# Swapping side chains on a minibinder for a DUF302 protein

The target is a DUF302 domain-containing protein from Actinomycetes; DUF marks a domain family named before its function was known. The site is mostly helical. It mixes acidic residues (Asp26, Glu27, Glu98, Asp111, Glu126), basic ones (Arg28, Lys115, Lys121) and greasy ones (Leu118, Val119, Leu122), with Ala29 and Asn59 in loops.

Target sequence: MPQDLITRTSSLSVAETVERVRAGLDERALTLFALIDHAKGARDAGFTLADEVLLVFGNPAAGTPVMQADPRAGLELPLRLLIWDDAGVTRLAYRDLETLAGSFALADRVDTLHKLALVMKLLLSEVPEAADPS

The binder is a 92-residue helical minibinder.

Starting design: SGKPMTKEEFEENKKIFLEQFEIILEDFKKSKDPKELKKIEKNLKRLFNFMLKRMEKYGFSRKAGLRVLVFLVLNADEEVTEEDVEKELYKR

A model of the two together, with the target as the first chain:
């Protein structure tokens, strides 16, 4: 089980959630570097996959000092958000950024990682959560 | 339309925001409890909404205000001037 993922739900469709997040990135001057439509990729390869989109985004001014401290952190940056359809429930997941401080030589960048985590929480606070199905 | 922010007003508003943000950041660094993390998220939203409302009085759109506040958060370890903020707003 992925032990370092933070997950959320959305009451919107995958497509609507992607558009809400993209608008939030633009409003906050966060650069969208890539959008990977995994379901489209699956269809092009002859498979079926429920909607699944990876967003890759960030702010070079915040990310560069992290990679200057440890270039290997570039495996985990820029930030990545996965949005997918889980049997009719839209889910979101991203990496718990505190785990980067434990995995790389980032002791002098802990505050930067926490600031990025708070910016992520703020960004996702604009996505309405789905009710807990229980 | 709002009245442009003076240099003195900019410094005062920057100070208010960054001091309150620092409190939230320090709480976040110490928190591992899901209940406290939810409270931190609530306080973060409250701080941003409070500052955005103040900035509207100076003619900032919500979008422009969010850009400024996020810029300040991500550059807080550096001396950030009013000119730096203007460059960020007109970057595109």
């Amino acid at each position: 089980m992925p032990q370092d993922l933070i997950t959320r739900t959305s009451s919107l469709s995958v497509a609507e959630t992607v558009e809400r997040v993209r608008a939030g990135l633009d409003e906050r001057a966060l650069t969208l570097f890539a959008l990977i439509d995994h379901a489209k990729g699956a269809r092009d390869a002859g498979f079926t996959l429920a909607d699944e989109v990876l967003l890759v985004f960030g702010n070079p001014a915040a990310g560069t000092p992290v990679m200057q401290a440890d270039p290997r952190a570039g495996l985990e940056l820029p930030l990545r958000l996965l949005i997918w359809d889980d049997a009719g429930v839209t889910r979101l997941a991203y990496r718990d950024l505190e785990t980067l401080a434990g995995s790389f030589a980032l002791a002098d960048r802990v505050d930067t990682l926490h600031k990025l985590a708070l910016v992520m929480k703020l960004l996702l606070s604009e996505v309405p959560e789905a009710a807990d199905p229980s | 339309s709002g009245k442009p922010m003076t240099k003195e007003e900019f410094e005062e508003n920057k100070k208010i925001f960054l001091e309150q943000f620092e409190i939230i950041l320090e709480d976040f660094k110490k928190s591992k409890d899901p209940k406290e993390l939810k409270k931190i998220e609530k306080n973060l939203k409250r701080l941003f909404n409070f500052m955005l409302k103040r900035m509207e009085k100076y003619g900032f759109s919500r979008k422009a205000g969010l850009r400024v506040l996020v810029f300040l958060v991500l550059n807080a370890d550096e001396e950030v001037t009013e000119e730096d903020v203007e460059k960020e707003l007109y970057k595109r």

Every structure and binding outcome here is computed, not measured. Each variant is built on the running best, which at first is the starting design.

1. What do Arg67Tyr and Glu88Met do together? On the binder's helix 3, Arg67 packs on target Ala29; on helix 4, Glu88 only grazes the same residue. Result: predicted binding is level with the running best, so the starting design stays. Tyr67 touches Glu27 and Ala29 and adds a backbone-to-backbone hydrogen bond with Glu27, while Met88 finds no lasting contact. Lys63 also loses its packing on Asp26, which may offset the gain.

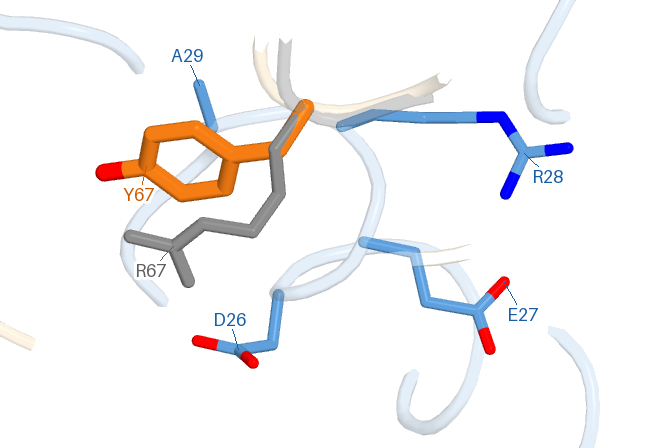
Close-up of Arg67Tyr, old side chain gray and new one orange, with target residues Asp26, Glu27, Arg28 and Ala29 in blue. Only one of the repeated predictions is pictured each time, with dashes for its possible hydrogen bonds; the text goes by what most predictions agree on, which may be fewer bonds.

2. Can a polar side chain replace an aromatic one in Phe21Gln? Phe21, on helix 1, packs on target Lys115 and Leu118. Result: the variant scores far below the running best and is dropped. Gln21 makes no lasting contact with the target. A likely reason is that a polar amide is a poor partner for greasy Leu118.

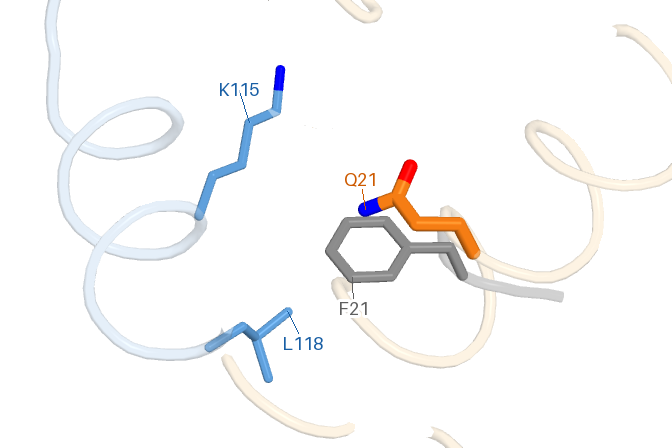
Close-up of Phe21Gln, with target residues Lys115 and Leu118.

3. Does the same kind of swap behave the same way one helical turn along, in Leu25Gln? Leu25 packs on target His114, Lys115 and Leu118. Result: the modelled interaction is about as strong as before, and the starting design is kept. Gln25 still packs on Lys115 and Leu118, and its side chain hydrogen-bonds to the backbone of Asp111. That polar contact probably makes up for the lost greasy one.

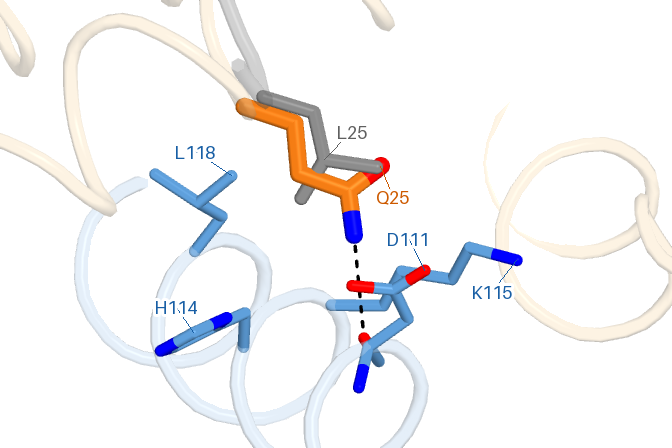
Close-up of Leu25Gln, with target residues Asp111, His114, Lys115 and Leu118.

4. Is there room for a larger, aromatic side chain in Leu44Tyr? Leu44, on helix 2, packs on target Leu118 and Leu122. Result: predicted affinity decreases, and the mutation is not kept. Tyr44 touches the same two leucines, but binder residues Phe21, Leu25 and Lys63 each lose a contact. The extra bulk may disturb these neighbours.

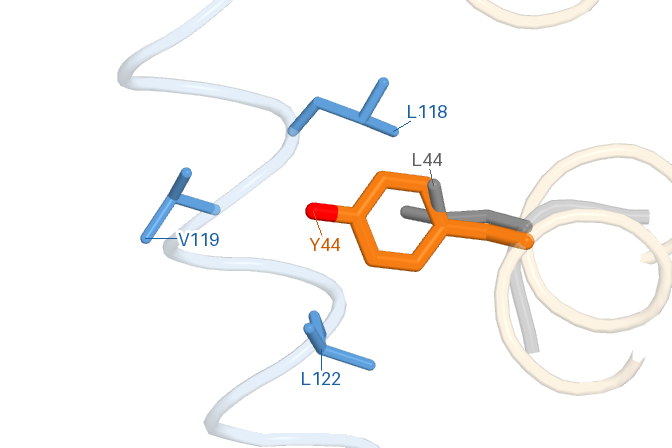
Close-up of Leu44Tyr, with target residues Leu118, Val119 and Leu122.

5. What if helix 3 becomes greasier through Lys63Leu and Val73Phe? Lys63 forms a salt bridge with target Asp26 and packs on Asp26 and Glu27; Val73 packs on Lys115. Result: the predicted effect is strongly negative, and the running best is unchanged. The model gives no trustworthy placement for this variant, so its new contacts can't be read. Losing a positive charge beside two acids may well hurt, but the pair does not show which mutation matters more.

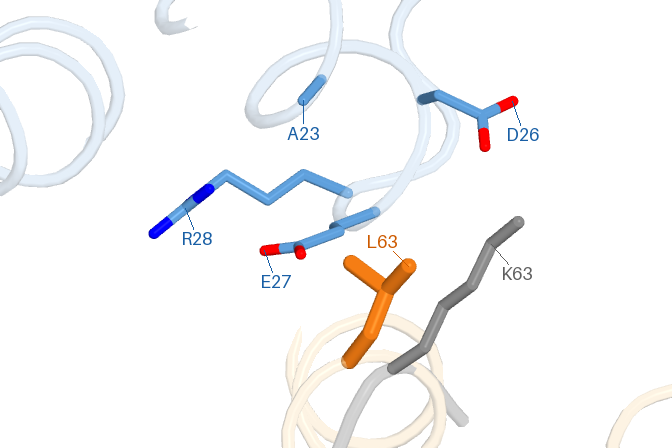
Close-up of Lys63Leu, the variant laid onto the earlier design's pose, with target residues Ala23, Asp26, Glu27 and Arg28.

6. Does a slightly larger side chain matter in Val80Ile? Val80 sits in a loop and has no lasting contact with the target. Result: no real change is predicted, and the starting design stays in place. Ile80 makes no lasting contact either, which fits the flat outcome.

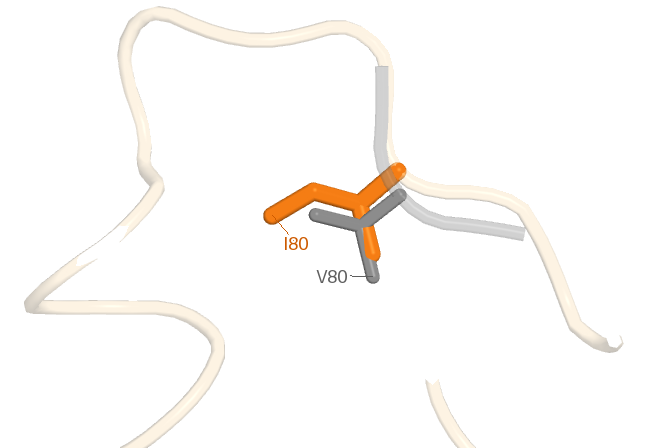
Close-up of Val80Ile, with no target residue near enough to be drawn.

7. How much does a charge count in Lys29Thr? Lys29, on helix 1, forms a salt bridge with target Asp111 and packs on His114. Result: predicted binding is far weaker, and the lysine is retained. The variant's pose is too uncertain to give contacts for Thr29. Threonine is shorter and has no charge to offer Asp111, which is the probable cause.

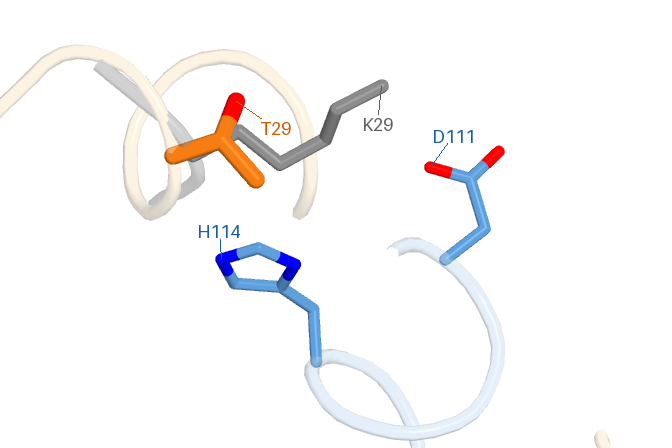
Close-up of Lys29Thr, the variant laid onto the earlier design's pose, with target residues Asp111 and His114.

8. Can a small polar residue fill in at Leu74Ser? Leu74, on helix 3, packs on target Asn59 and Ala62. Result: the variant scores below the running best and goes no further. Ser74 makes only faint contact with Asn59, Ala61 and Ala62. Serine is probably too small and too polar to replace leucine's greasy surface.

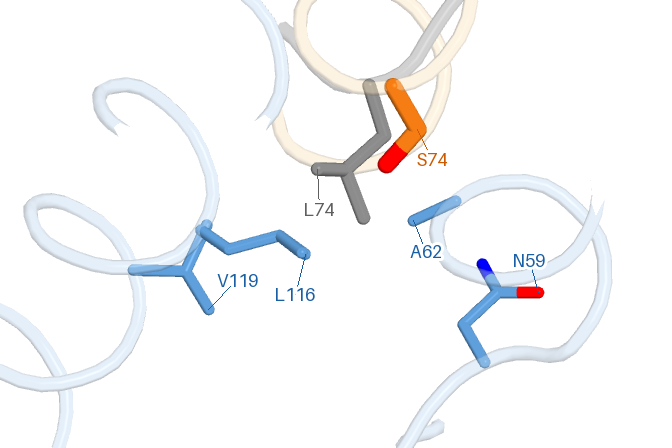
Close-up of Leu74Ser, with target residues Asn59, Ala62, Leu116 and Val119.

9. What follows from Glu41Asn with Leu44Ile on helix 2? Glu41 forms a salt bridge with target Arg8, and Leu44 packs on Leu118 and Leu122. Result: the modelled interaction gets weaker, and neither mutation is adopted. Ile44 keeps both leucine contacts, while Asn41 gives up the salt bridge for a glancing touch on Lys121. The lost charge pair is a plausible cause, though the two mutations are not tested apart.

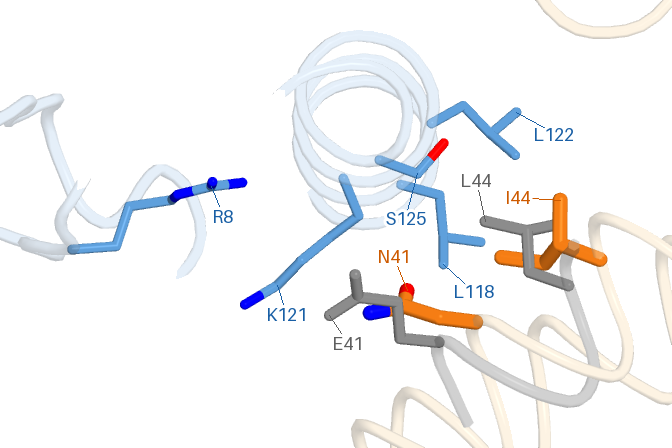
Close-up of Leu44Ile and Glu41Asn, with target residues Arg8, Leu118, Lys121, Leu122 and Ser125.

10. Can hydrogen-bonding rings serve at both positions in Leu25Tyr and Lys29His? Leu25 packs on target His114, Lys115 and Leu118; Lys29 pairs with Asp111 and packs on His114. Result: predicted affinity drops sharply, and the starting design remains the one to beat. Tyr25 actually gains, with hydrogen bonds to Asp111 and His114 and packing on both. His29 hydrogen-bonds to His114 but loses the salt bridge with Asp111. That loss may outweigh the gains, although the pair leaves the blame unsettled.

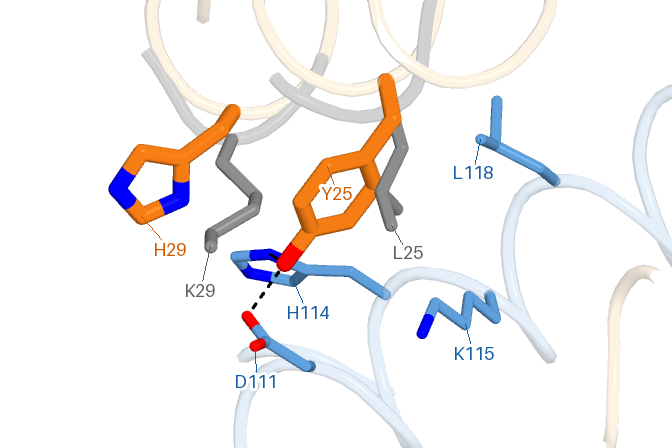
Close-up of Leu25Tyr and Lys29His, with target residues Asp111, His114, Lys115 and Leu118.

11. What does removing a charge do in Glu88Val? Glu88 only grazes target Ala29. Result: the variant scores level with the running best, which is kept. Val88 has no lasting contact. Elsewhere, Arg67 gains a salt bridge with Asp26 and a hydrogen bond to its backbone, and Leu74 reaches Val119. The contacts don't explain why these gains bring no benefit.

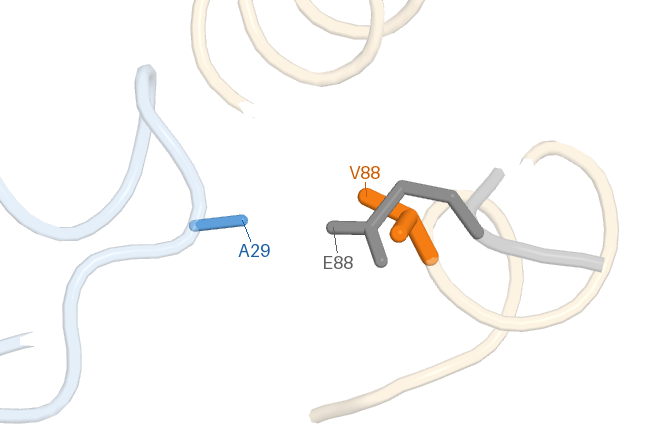
Close-up of Glu88Val, with target residue Ala29.

12. Does an aromatic ring suit the helix 1 position in Leu25Phe? Leu25 packs on target His114, Lys115 and Leu118. Result: predicted binding barely moves, and leucine stays. Phe25 keeps all three contacts and adds Asp111. Against that, Phe21 loses Lys115 and binder Asp77 ends up near the like-charged Asp111, so gains and losses may cancel.

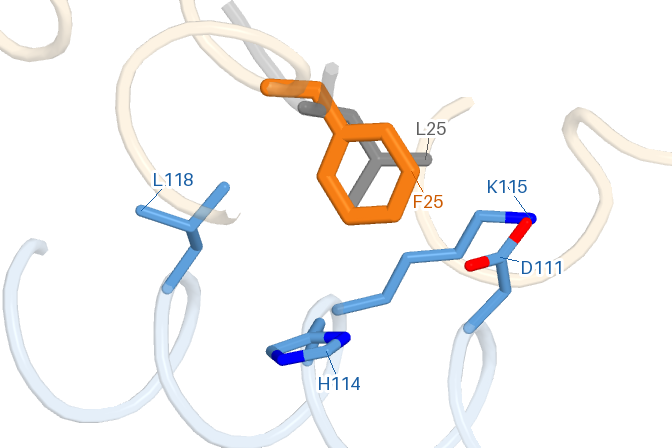
Close-up of Leu25Phe, with target residues Asp111, His114, Lys115 and Leu118.

13. What happens when Phe21Arg is combined with Arg67Tyr? Phe21 packs on target Lys115 and Leu118, and Arg67 on Ala29. Result: the predicted effect is strongly negative, and both mutations are discarded. No reliable pose emerges, so the new contacts are unknown. A positive charge placed near Lys115 is a likely problem, but the pair cannot prove it.

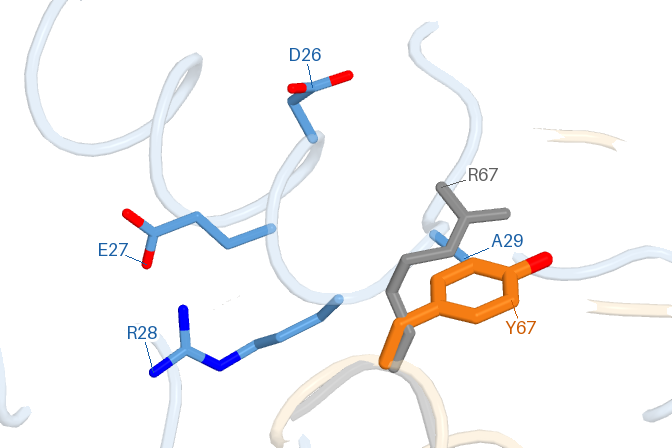
Close-up of Arg67Tyr, the variant laid onto the earlier design's pose, with target residues Asp26, Glu27, Arg28 and Ala29.

14. What do two polar swaps, Tyr58His and Ala76Ser, do? Tyr58, on helix 2, has no lasting target contact; Ala76, in a loop, just brushes Lys115. Result: predicted affinity increases, and the design with both mutations becomes the running best. His58 still has no lasting contact, while Ser76 hydrogen-bonds to Lys115. That new bond may explain the gain, but the mutations are not separated.

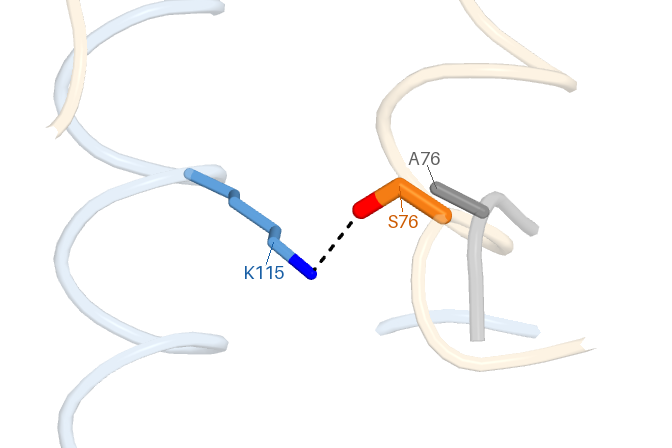
Close-up of Ala76Ser, with target residue Lys115.

15. Can a long, charged side chain find a partner in Ser31Lys? Ser31, near the end of helix 1, has no lasting contact with the target. Result: the variant scores above the running best and replaces it, carrying Ser31Lys alongside Tyr58His and Ala76Ser. Lys31 forms a salt bridge with Glu98 and packs on Glu98 and His114, though it also sits near like-charged Lys121. The pose shifts: Gln20 gains contacts with Arg28 and Leu122, while Phe21 loses Lys115 and Leu118, and Leu25 loses His114. The new charge pair is the likeliest source of the gain.

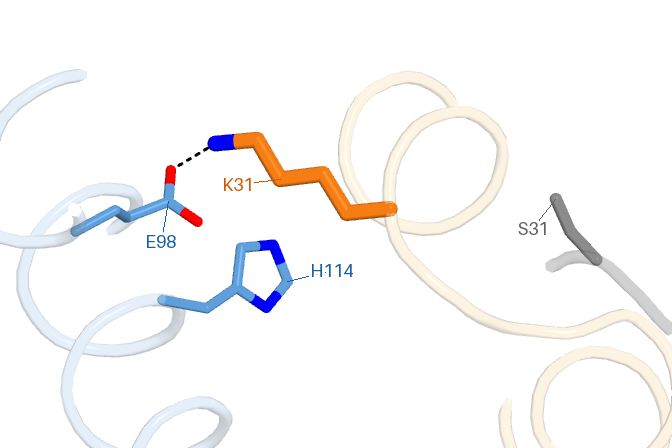
Close-up of Ser31Lys, the old binder laid onto the new pose, with target residues Glu98 and His114.

16. In this new pose, what do Ile23Ala and Arg67Trp do? Ile23, on helix 1, packs on target Lys121 and Leu122; Arg67 packs on Ala29. Result: predicted binding is about equal, and the running best holds. Ala23 loses its contacts, while Trp67 keeps Ala29. Binder Arg92 now packs on Ala29 and hydrogen-bonds to the backbone of Asp26, which may offset the loss.

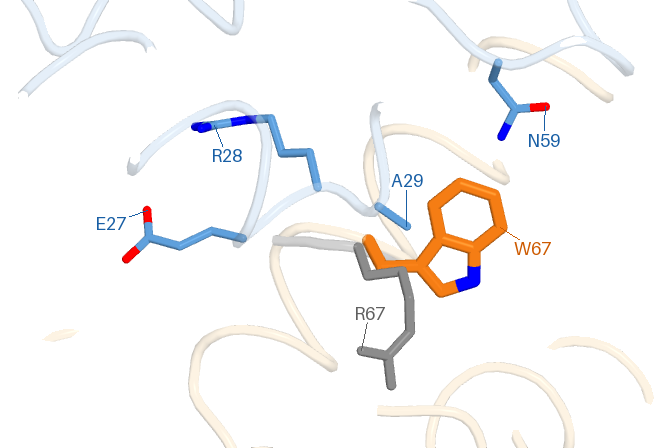
Close-up of Arg67Trp, with target residues Glu27, Arg28, Ala29 and Asn59.

17. And what of Ile23Ser with Asp27Asn? Ile23 packs on target Lys121 and Leu122; Asp27 forms a salt bridge with Lys121, hydrogen-bonds to His114 and packs on Leu118. Result: the modelled interaction gets weaker, and both mutations are rejected. Ser23 makes no lasting contact. Asn27 keeps the hydrogen bond and touches His114 and Leu118, but has no charge to pair with Lys121. Either loss could contribute.

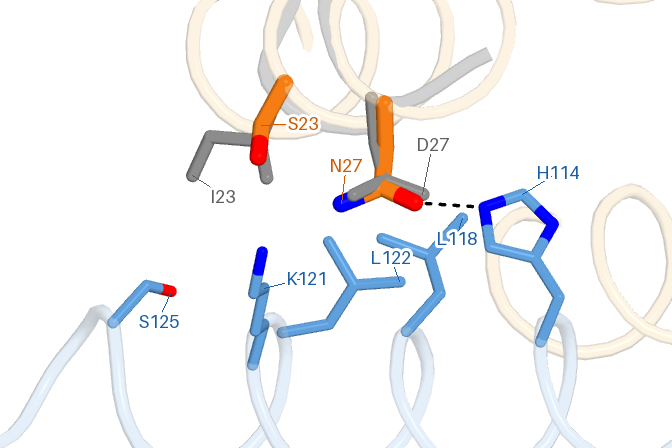
Close-up of Asp27Asn and Ile23Ser, with target residues His114, Leu118, Lys121, Leu122 and Ser125.

The overall best is therefore the variant from trial 15, with Ser31Lys, Tyr58His and Ala76Ser. Its predicted binding is far stronger than the starting design's.

Final design: SGKPMTKEEFEENKKIFLEQFEIILEDFKKKKDPKELKKIEKNLKRLFNFMLKRMEKHGFSRKAGLRVLVFLVLNSDEEVTEEDVEKELYKR

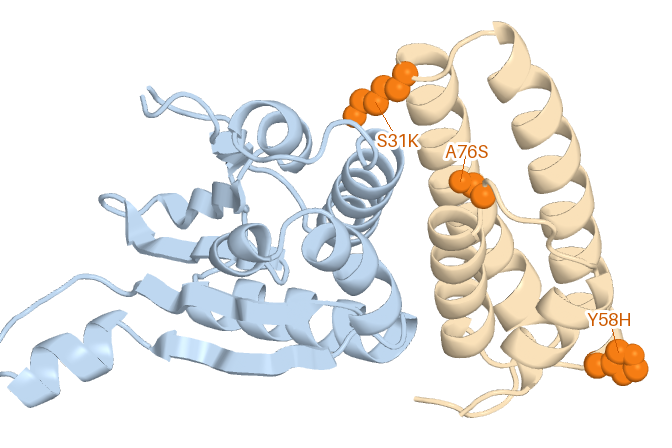
The whole final complex, target pale blue and binder pale orange, with the side chains that differ from the start as orange spheres.

What does this target want from a binder? The predictions favor charges matched to its own. Lysine at position 31 suits Glu98, and lysine at 63 sits well beside Asp26 and Glu27, though its replacement was tested only with a second mutation. Lysine at 29 matters in the starting pose, where it pairs with Asp111; in the final pose Lys32 makes that pairing instead, and position 29 has not been retested. Aspartate at 27 suits Lys121, and a small hydroxyl at 76 may help by bonding to Lys115, both again judged from paired mutations.

Between the charges, the predictions favor greasy side chains. Leucine at 74 is clearly preferred to serine, and leucine at 44 to tyrosine. Phenylalanine at 21 is important in the starting pose, but it loses its listed contacts after the shift, so its later role is open. Position 25 is more forgiving, accepting glutamine or phenylalanine. Positions 80 and 88 have little influence, and 67 tolerates an aromatic ring in two of three pairings.

What to avoid, then, is a polar residue at 21 in the original pose, a small polar one at 74, extra bulk at 44, and the loss of a charge that already has a partner. More contacts alone are no guarantee: Leu25Tyr with Lys29His gains several and is still predicted to bind far more weakly.